# Mutational analysis of a nanobody designed against an HPt domain-containing protein

The target is an HPt domain-containing protein from Sphingobacterium.

Target sequence: MMDNSDIIREFITLYVAQTPVDEEALRTAIRNNNLNEIASKAHHIKPTMEYIGAFALKDRIITIESLAKEQADINLIKDEFAILEKQLQDLYQELQHYLNSLR

Starting nanobody, numbered sequentially rather than by an antibody scheme: QVQLQESGGGLVQAGGSLRLSCTTSGFTFSGHALSWFRQAPGEEREFVGEIRVAIGSTRYADSVKGRFTISRDNAKNTFYLQMNSLKTEDTAVYYCARARGLFYSGTDVEYYDPWGQGTQVTVSS

Backbone model:
Amino acid sequence: MMDNSDIIREFITLYVAQTPVDEEALRTAIRNNNLNEIASKAHHIKPTMEYIGAFALKDRIITIESLAKEQADINLIKDEFAILEKQLQDLYQELQHYLNSLR
Amino acid sequence: QVQLQESGGGLVQAGGSLRLSCTTSGFTFSGHALSWFRQAPGEEREFVGEIRVAIGSTRYADSVKGRFTISRDNAKNTFYLQMNSLKTEDTAVYYCARARGLFYSGTDVEYYDPWGQGTQVTVSS
């Protein structure tokens, strides 16, 4: 079977490929002011944050989900999402460097 | 259940050297960061250093840079803390711990689980 480096490489590669898709789905829900879709898309992303160990991002996602469920002002959700976007961009760069080092 | 066990602690004179071992069971070495922390009496646990096992990269707290080195032996599921040029300030219980999640790297004790039971290092003047 695959060794530990192969398993790690496969998991992180999938994460880096799929998480931007999930991020865009959440962005679209926010752009459309669709609170139910915002909650749904945020809920979908949470487990992947835990698996990778991105605990600050997981907390941000939980906040966005809660704001949507409470029908908070969309501008509060947009503010949280802007922070999430920056944090995710930083994470993708770090993960890509890590993948390159797994050779 | 994943477990970690430290060994190699003891009494050493200032300027001396000591090597600690952390043996892991319940998992093979993974992408998790593995770290050493230490706790002096009456203080909180403080980060000493980490290794990202999959790539072998290391980083260290400023107070130990240049004196301490972390290494690994994947065949034995063991990683080590080589401590050189020891100072009385290095006296503490030393713990090894595994970072939660596959990628986390940091110094925050709440993001480590599980922990070893600790091994005492005493540096005499």

All structures and binding outcomes described here are computed, not measured.

Variant 1. L102D and Y104L alter the binder's CDR3, where Leu102 rests on target Phe11 and shares a backbone hydrogen bond with target Tyr51, while Tyr104 lies against target Gly53 and Phe55. We would expect weaker binding than with the starting design, which remains the current lead. The variant cannot be placed reliably on the target, but a charged aspartate would plausibly be costly to bury beside a phenyl ring.

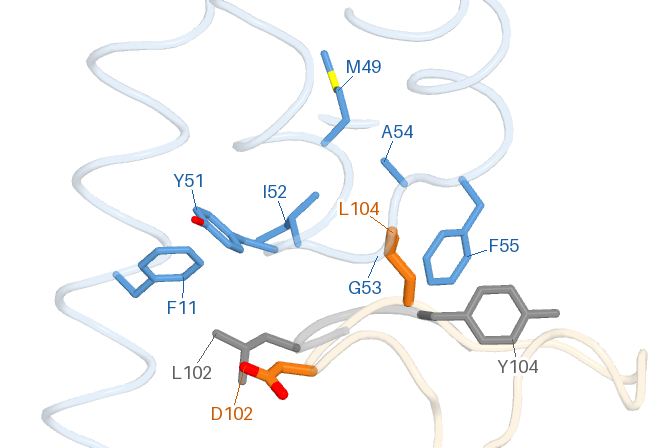
L102D and Y104L laid onto the starting pose near target Phe11, Tyr51 and Phe55, with old side chains gray, new ones orange and target residues blue. Only one of the repeated predictions is pictured each time, with dashes for its possible hydrogen bonds; the text follows the consensus of the predictions, so the two can differ.

Variant 2. R100H and G101Y replace binder Arg100, which forms a salt bridge with target Glu50, and binder Gly101, which only grazes target residues Glu50 to Gly53. The pair is predicted to render the binder less potent, and is dropped. The modelled pose is uncertain. Histidine, shorter and mostly neutral, may fail to keep the salt bridge, and tyrosine may crowd a position that had no side chain.

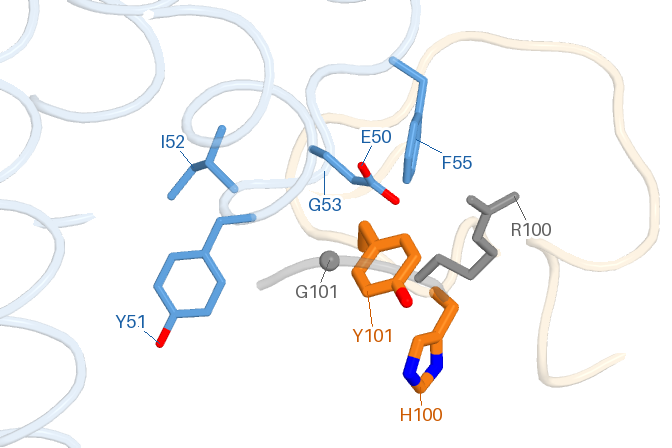
G101Y and R100H with target Glu50, Tyr51, Ile52 and Gly53.

Variant 3. G31F and L102V change CDR1 Gly31, in faint contact with target Ile8 and Tyr98, and CDR3 Leu102, which meets target Phe11 and Tyr51. After these mutations, the binder is predicted to bind more tightly, and it becomes the current lead. The new Phe31 lies against target Asn4, Ile7 and Ile8, while Val102 retains the leucine's packing and backbone hydrogen bond. Covering the helix's nonpolar isoleucines is a plausible benefit, although neither mutation is tested alone.

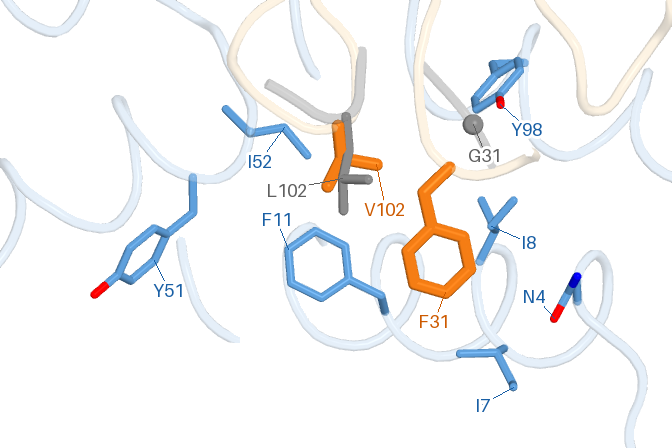
L102V and G31F with target Asn4, Ile7, Ile8, Phe11 and Tyr51.

Variant 4. R100Y, F103Y and Y104F all fall in CDR3. Binder Arg100 pairs with target Glu50 and touches Phe55, though it sits near the like-charged Lys58. Binder Phe103 bonds to the backbone of target Ile52 and nestles among Ile52, Leu91, Glu94, Leu95 and Tyr98; binder Tyr104 covers target Gly53 and Phe55. In the model, this variant behaves as a severely compromised binder and is discarded. Its contacts are unresolved, but burying a hydroxyl in a largely nonpolar pocket could contribute.

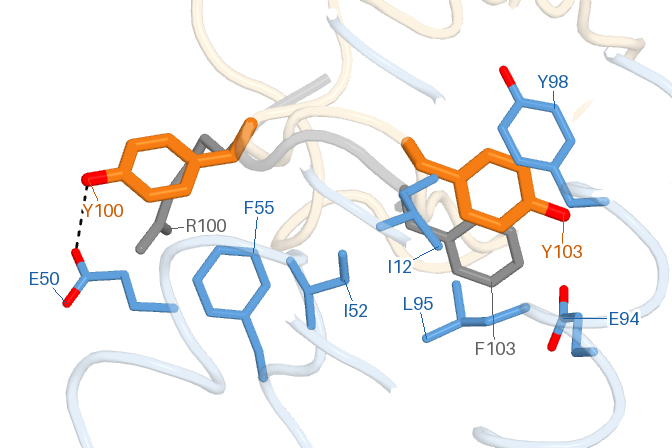
F103Y and R100Y with target Glu50, Ile52, Phe55, Leu95 and Tyr98.

Variant 5. V102F enlarges the binder residue facing target Phe11 and Tyr51, and Y104F removes the hydroxyl from the ring over target Gly53 and Phe55. If we introduce both, the prediction is much looser binding, so the current lead stays. No dependable pose emerges. One possibility is that a site accommodating valine or leucine has too little room for a rigid ring.

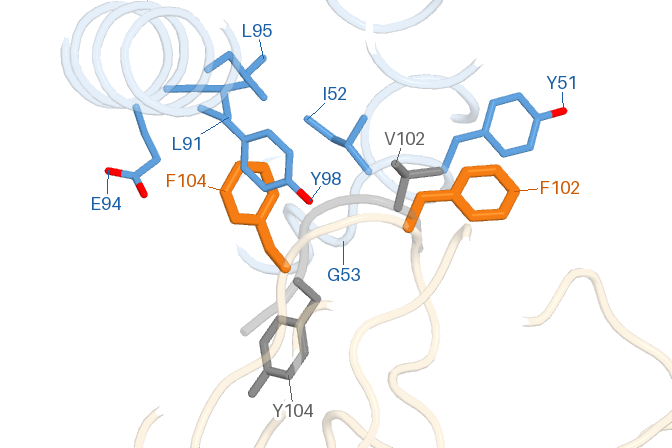
Y104F and V102F with target Tyr51, Ile52, Gly53 and Tyr98.

Variant 6. A54N and I55R in CDR2 accompany R100M in CDR3. Binder Ala54 only brushes target Ile8, Tyr98 and Leu102, binder Ile55 leans on target Tyr98, Ser101 and Leu102, and binder Arg100 engages target Glu50 and Phe55. We would expect binding far weaker than that of the current lead, which is kept. The new contacts are uncertain, but the variant brings polar groups to a mostly hydrophobic patch and gives up the arginine's salt bridge, and either could matter.

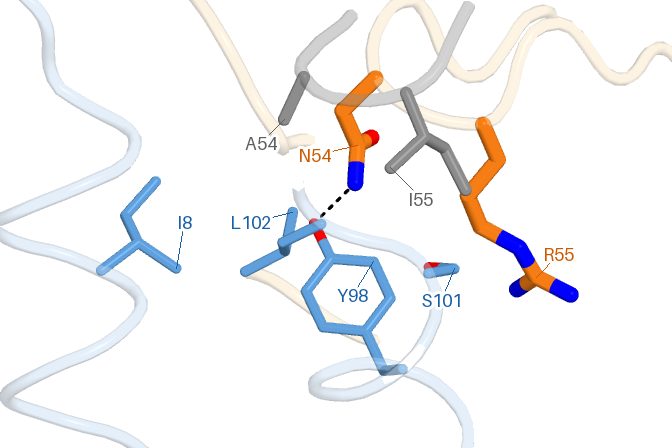
I55R and A54N with target Ile8, Tyr98, Ser101 and Leu102.

Variant 7. R52K shortens a CDR2 side chain resting on target Tyr98. It joins V102F, at the contact with target Phe11 and Tyr51, and Y104F, at the contact with target Gly53 and Phe55. The set is computed to render the binder far less potent and is not retained. No binding mode can be trusted. Lysine evidently does not rescue the pair from variant 5, and crowding at binder position 102 remains a candidate explanation.

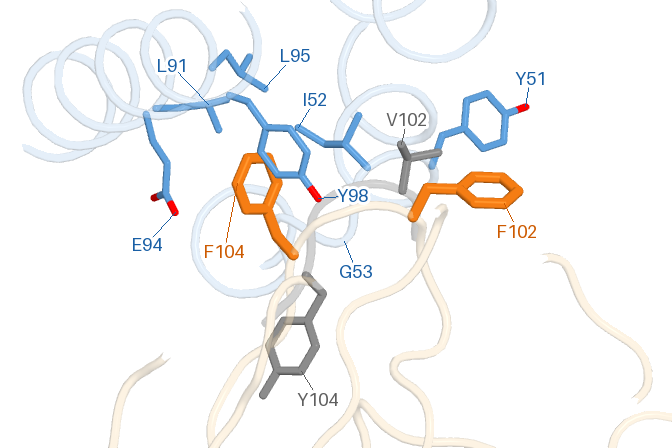
Y104F and V102F with target Tyr51, Ile52, Leu91 and Leu95.

Variant 8. A54G, R100D and F103Y affect binder Ala54, which skims target Ile8, Tyr98 and Leu102; binder Arg100, the partner of target Glu50; and binder Phe103, in the pocket between target Ile52 and Leu95. After these mutations, predicted binding is much looser, and the current lead stands. Although the pose is unreliable, aspartate could repel target Glu50, glycine could loosen CDR2, and the tyrosine hydroxyl may again lack a partner.

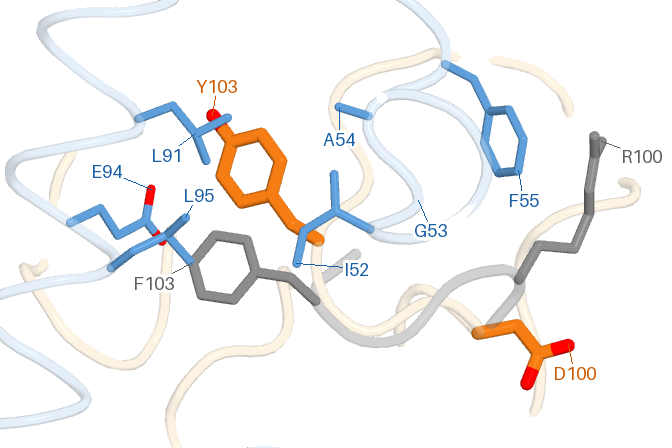
F103Y and R100D with target Ile52, Phe55, Leu91 and Leu95.

Variant 9. F31M, G101Y and F103L replace the binder's Phe31, on target Asn4, Ile7 and Ile8; its Gly101, lightly touching target Glu50 to Gly53; and its Phe103, in the pocket beside target Ile52. The variant is modelled as a heavily compromised binder and is set aside. Without a credible pose, the removal of the phenyl rings cannot be separated from the bulk added at the glycine.

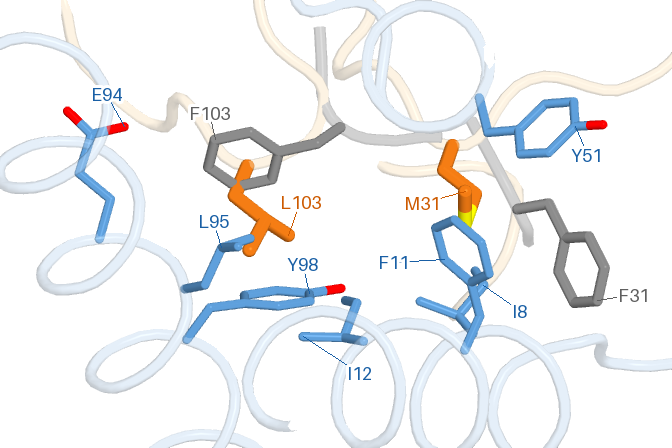
F103L and F31M with target Ile8, Phe11, Ile12 and Tyr98.

Variant 10. R52K, F103L and Y104F change binder Arg52, on target Tyr98; binder Phe103, in the pocket beside target Ile52; and binder Tyr104, on target Gly53 and Phe55. If we introduce them together, we see much tighter predicted binding, and this variant becomes the current lead. Binder Phe104 takes over the backbone hydrogen bond to target Ile52 and the pocket lined by Ile52, Leu91, Glu94, Leu95 and Tyr98, while still touching Gly53. Binder Leu103 now meets target Ile8, Phe11, Ile12, Ile52 and Tyr98. Binder Lys52 stays on target Tyr98, joined by binder Ala54, and the salt bridge to target Glu50 is lost. Broader hydrophobic burial probably outweighs that loss. Each mutation has already appeared in a weaker variant, suggesting that their value depends on the accompanying residues.

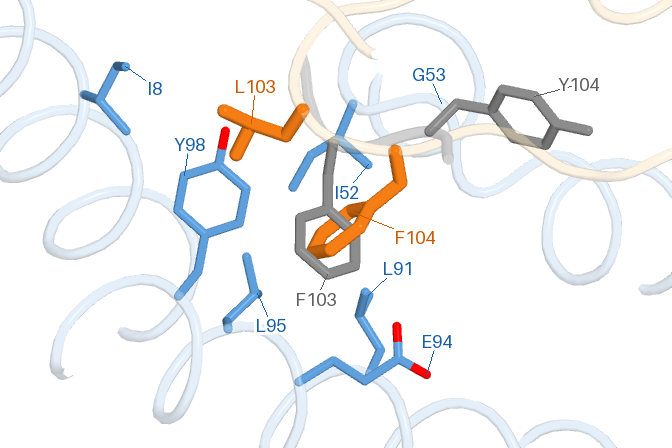
F103L and Y104F with target Ile8, Ile52, Leu91, Leu95 and Tyr98.

Variant 11. F31Y adds a hydroxyl to the binder ring on target Asn4, Ile7 and Ile8, and Y111I replaces the CDR3 tyrosine lying against target Phe55. For this variant we would expect far weaker binding, so neither mutation is adopted. Its placement is uncertain. The hydroxyl may suit the target's isoleucines poorly, or the smaller Ile111 may not reproduce the contact between aromatic rings.

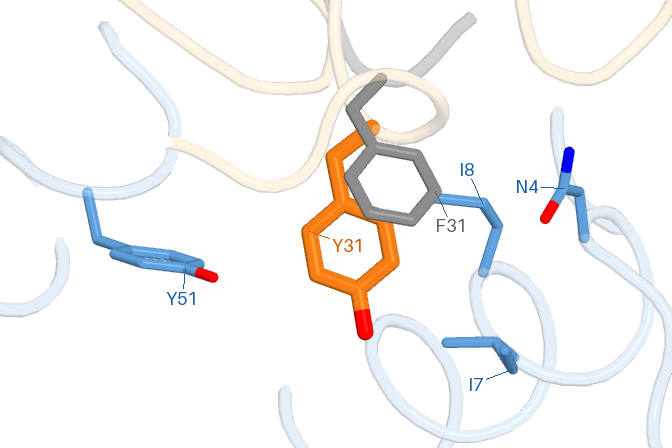
F31Y with target Asn4, Ile7, Ile8 and Tyr51.

Variant 12. S30A, F31N and A54L alter binder Ser30, hydrogen-bonded to target Asn4; binder Phe31, covering target Asn4, Ile7 and Ile8; and binder Ala54, on target Tyr98. They are predicted to render the binder much less potent and are dropped. The new Ala30 scarcely reaches target Asn4, to which Asn31 now hydrogen-bonds without the former ring's packing. Binder Leu54 contacts target Ile8 and Leu102, and binder Leu103 gains a backbone hydrogen bond to target Ile52 but leaves Phe11. The new bonds apparently do not repay the lost coverage of the target's N-terminal helix.

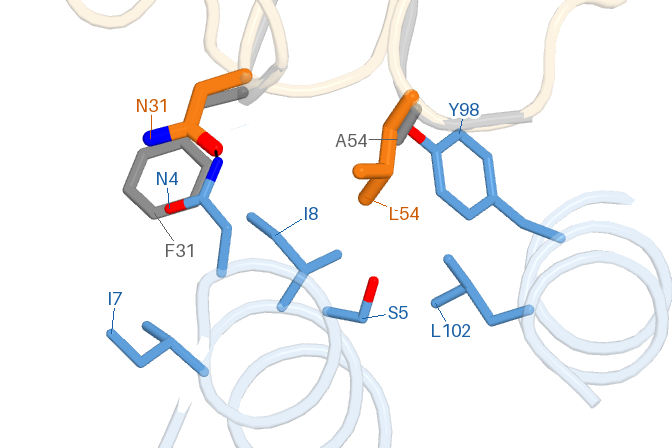
A54L and F31N with target Asn4, Ile7, Ile8, Tyr98 and Leu102.

Variant 13. A54M, V102I and L103Y enlarge binder Ala54, on target Tyr98; binder Val102, on target Phe11 and Tyr51; and binder Leu103, among target Ile8, Phe11, Ile12, Ile52 and Tyr98. After these mutations, the binder is expected to hold much more loosely, leaving the current lead in place. The model offers no reliable contacts, but the combined bulk may overfill a closely fitted interface.

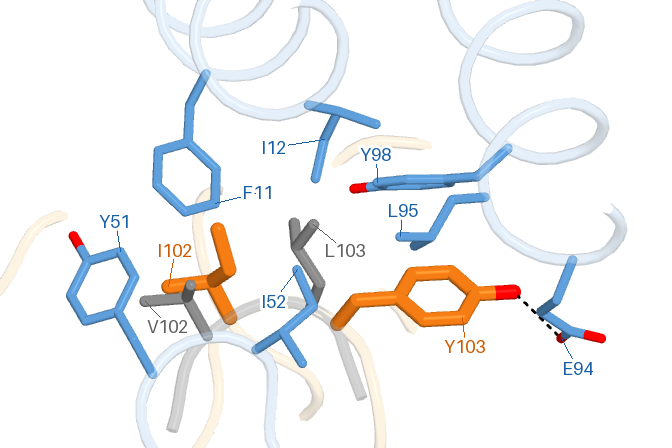
L103Y and V102I with target Phe11, Ile12, Tyr51 and Ile52.

Variant 14. S30G removes the binder side chain that hydrogen-bonds to target Asn4, and K52L replaces the lysine lying along target Tyr98. Computationally, the variant behaves as a greatly compromised binder and is not kept. Its pose is unresolved. Glycine cannot supply the serine's hydroxyl, and branched leucine may follow the tyrosine ring less well than a long, flexible lysine or arginine.

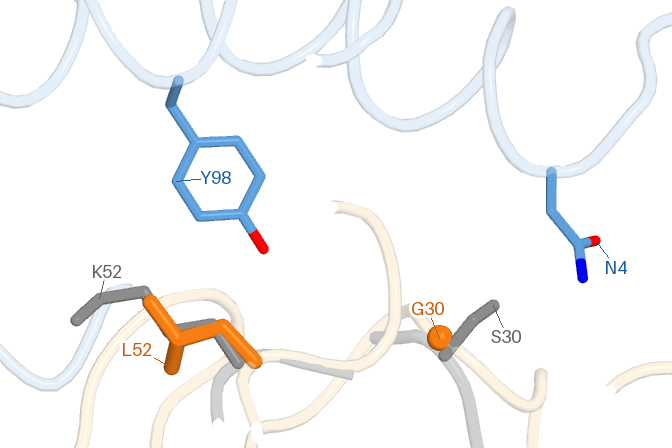
S30G and K52L with target Asn4 and Tyr98.

Variant 15. F31I, V102I and L103F exchange hydrophobic residues at binder Phe31, on target Asn4, Ile7 and Ile8, and at binder Val102 and Leu103, which both touch target Phe11. If we introduce all three, computed binding is far looser, and the current lead is unchanged. No trustworthy contacts are available to explain this. Since every replacement is nonpolar, shape probably matters as well as hydrophobicity.

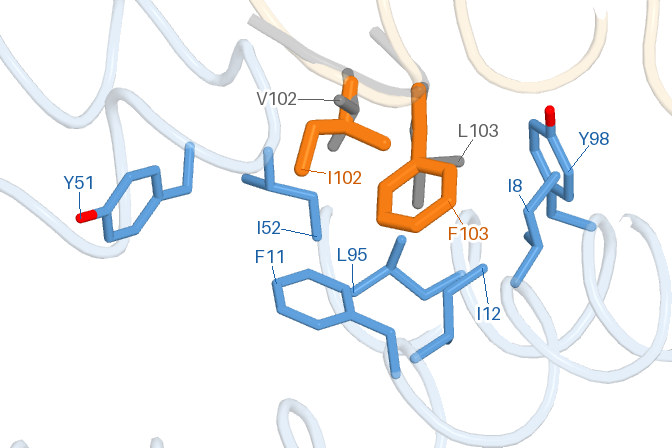
L103F and V102I with target Ile8, Phe11, Tyr51 and Ile52.

Variant 16. T28V changes a CDR1 threonine in marginal contact with target Asn4. F104D replaces the binder residue that bonds to the backbone of target Ile52 and fills the pocket by Leu91, Glu94 and Leu95. We would expect binding far weaker than the current lead's, and the pair is rejected. The pose is uncertain, but aspartate would plausibly leave the pocket unfilled and bring negative charge near target Glu94. A contribution from T28V cannot be excluded.

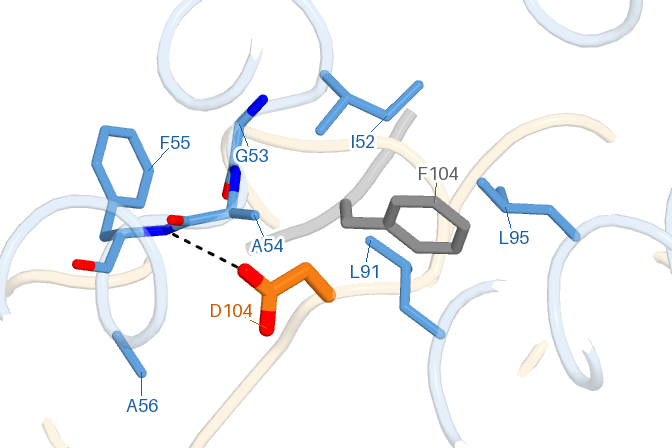
F104D with target Ile52, Gly53, Phe55, Leu91 and Leu95.

Variant 17. A54S adds a hydroxyl to the binder alanine on target Tyr98, and V102L restores leucine where valine contacts target Phe11 and Tyr51. Together they render the binder far less potent in the prediction and are not carried forward. Binder Ser54 both touches and hydrogen-bonds to target Tyr98. Binder Leu102 keeps the packing and backbone bond with target Tyr51 but no longer rests on Phe11. Leucine reaches that ring in the starting design, so it may fit the rearranged loop less well, though such modest changes do not fully explain so large a loss.

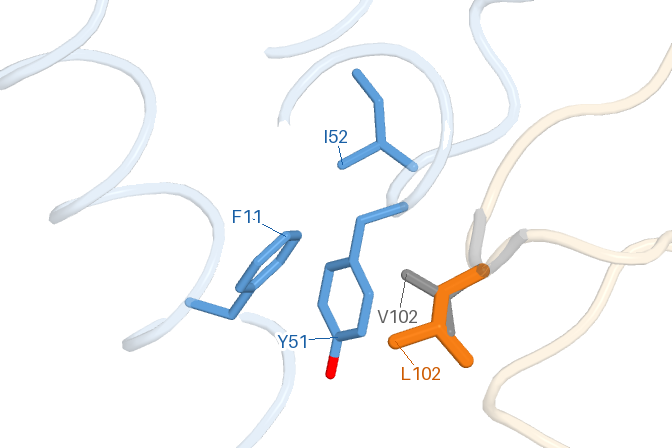
V102L with target Phe11, Tyr51 and Ile52.

Variant 18. I55F replaces the binder isoleucine against target Tyr98, Ser101 and Leu102, and Y111F removes the hydroxyl from the ring on target Phe55. After both mutations, the binder is predicted to bind much more loosely, and the current lead is retained. With no secure pose, the cause is unclear; the new CDR2 ring may be too large, or the hydroxyl may help to support CDR3.

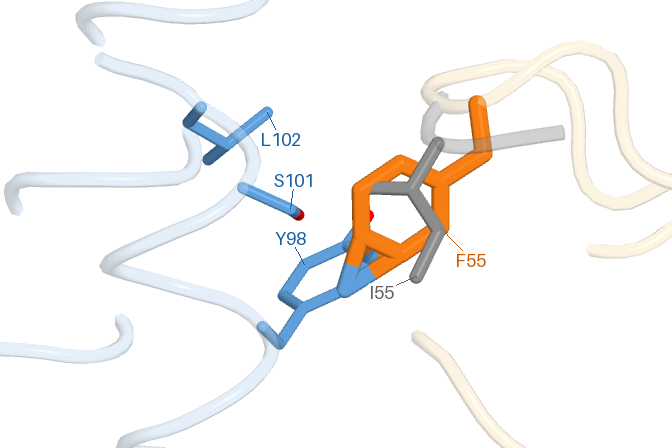
I55F with target Tyr98, Ser101 and Leu102.

The best design overall is variant 10, which carries G31F, R52K, L102V, F103L and Y104F. It is predicted to bind far better than the starting nanobody, and its interface is modelled with moderate confidence.

Final sequence: QVQLQESGGGLVQAGGSLRLSCTTSGFTFSFHALSWFRQAPGEEREFVGEIKVAIGSTRYADSVKGRFTISRDNAKNTFYLQMNSLKTEDTAVYYCARARGVLFSGTDVEYYDPWGQGTQVTVSS

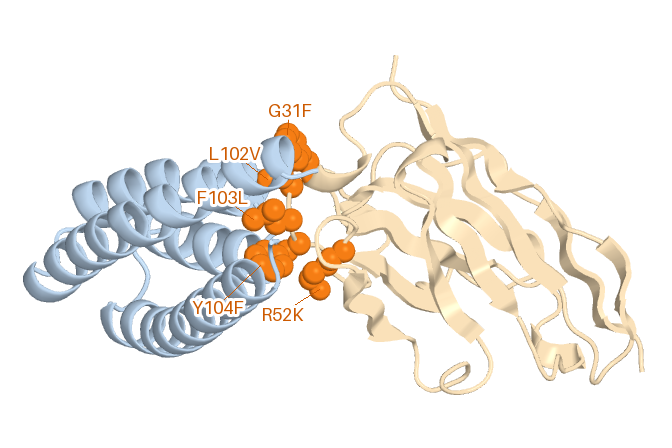
The whole final complex, with the target pale blue, the binder pale orange and side chains that differ from the start as orange spheres.

The predictions favor a closely fitted hydrophobic CDR3 against this target. Binder position 102 suits a compact valine on target Phe11 and Tyr51, position 103 a leucine reaching target Ile8, Phe11 and Ile12, and position 104 a phenylalanine in the pocket by target Leu91, Leu95 and Tyr98. Backbone hydrogen bonds to target Tyr51 and Ile52 anchor this segment, whereas the salt bridge to target Glu50 appears dispensable in this arrangement.

Around that core, the favored binder has a hydrogen-bonding Ser30 and an aromatic Phe31 on the target's N-terminal helix. Its long Lys52, small Ala54 and aliphatic Ile55 gather around target Tyr98, and its Arg100 and Tyr111 lie against target Phe55. The predictions disfavor variants that put charged or polar groups into the hydrophobic contacts, add bulk at binder positions 54, 55, 101 or 102, place tyrosine at 103, or give up Phe31. Because every variant combines mutations, these preferences apply most firmly to the residues as a set.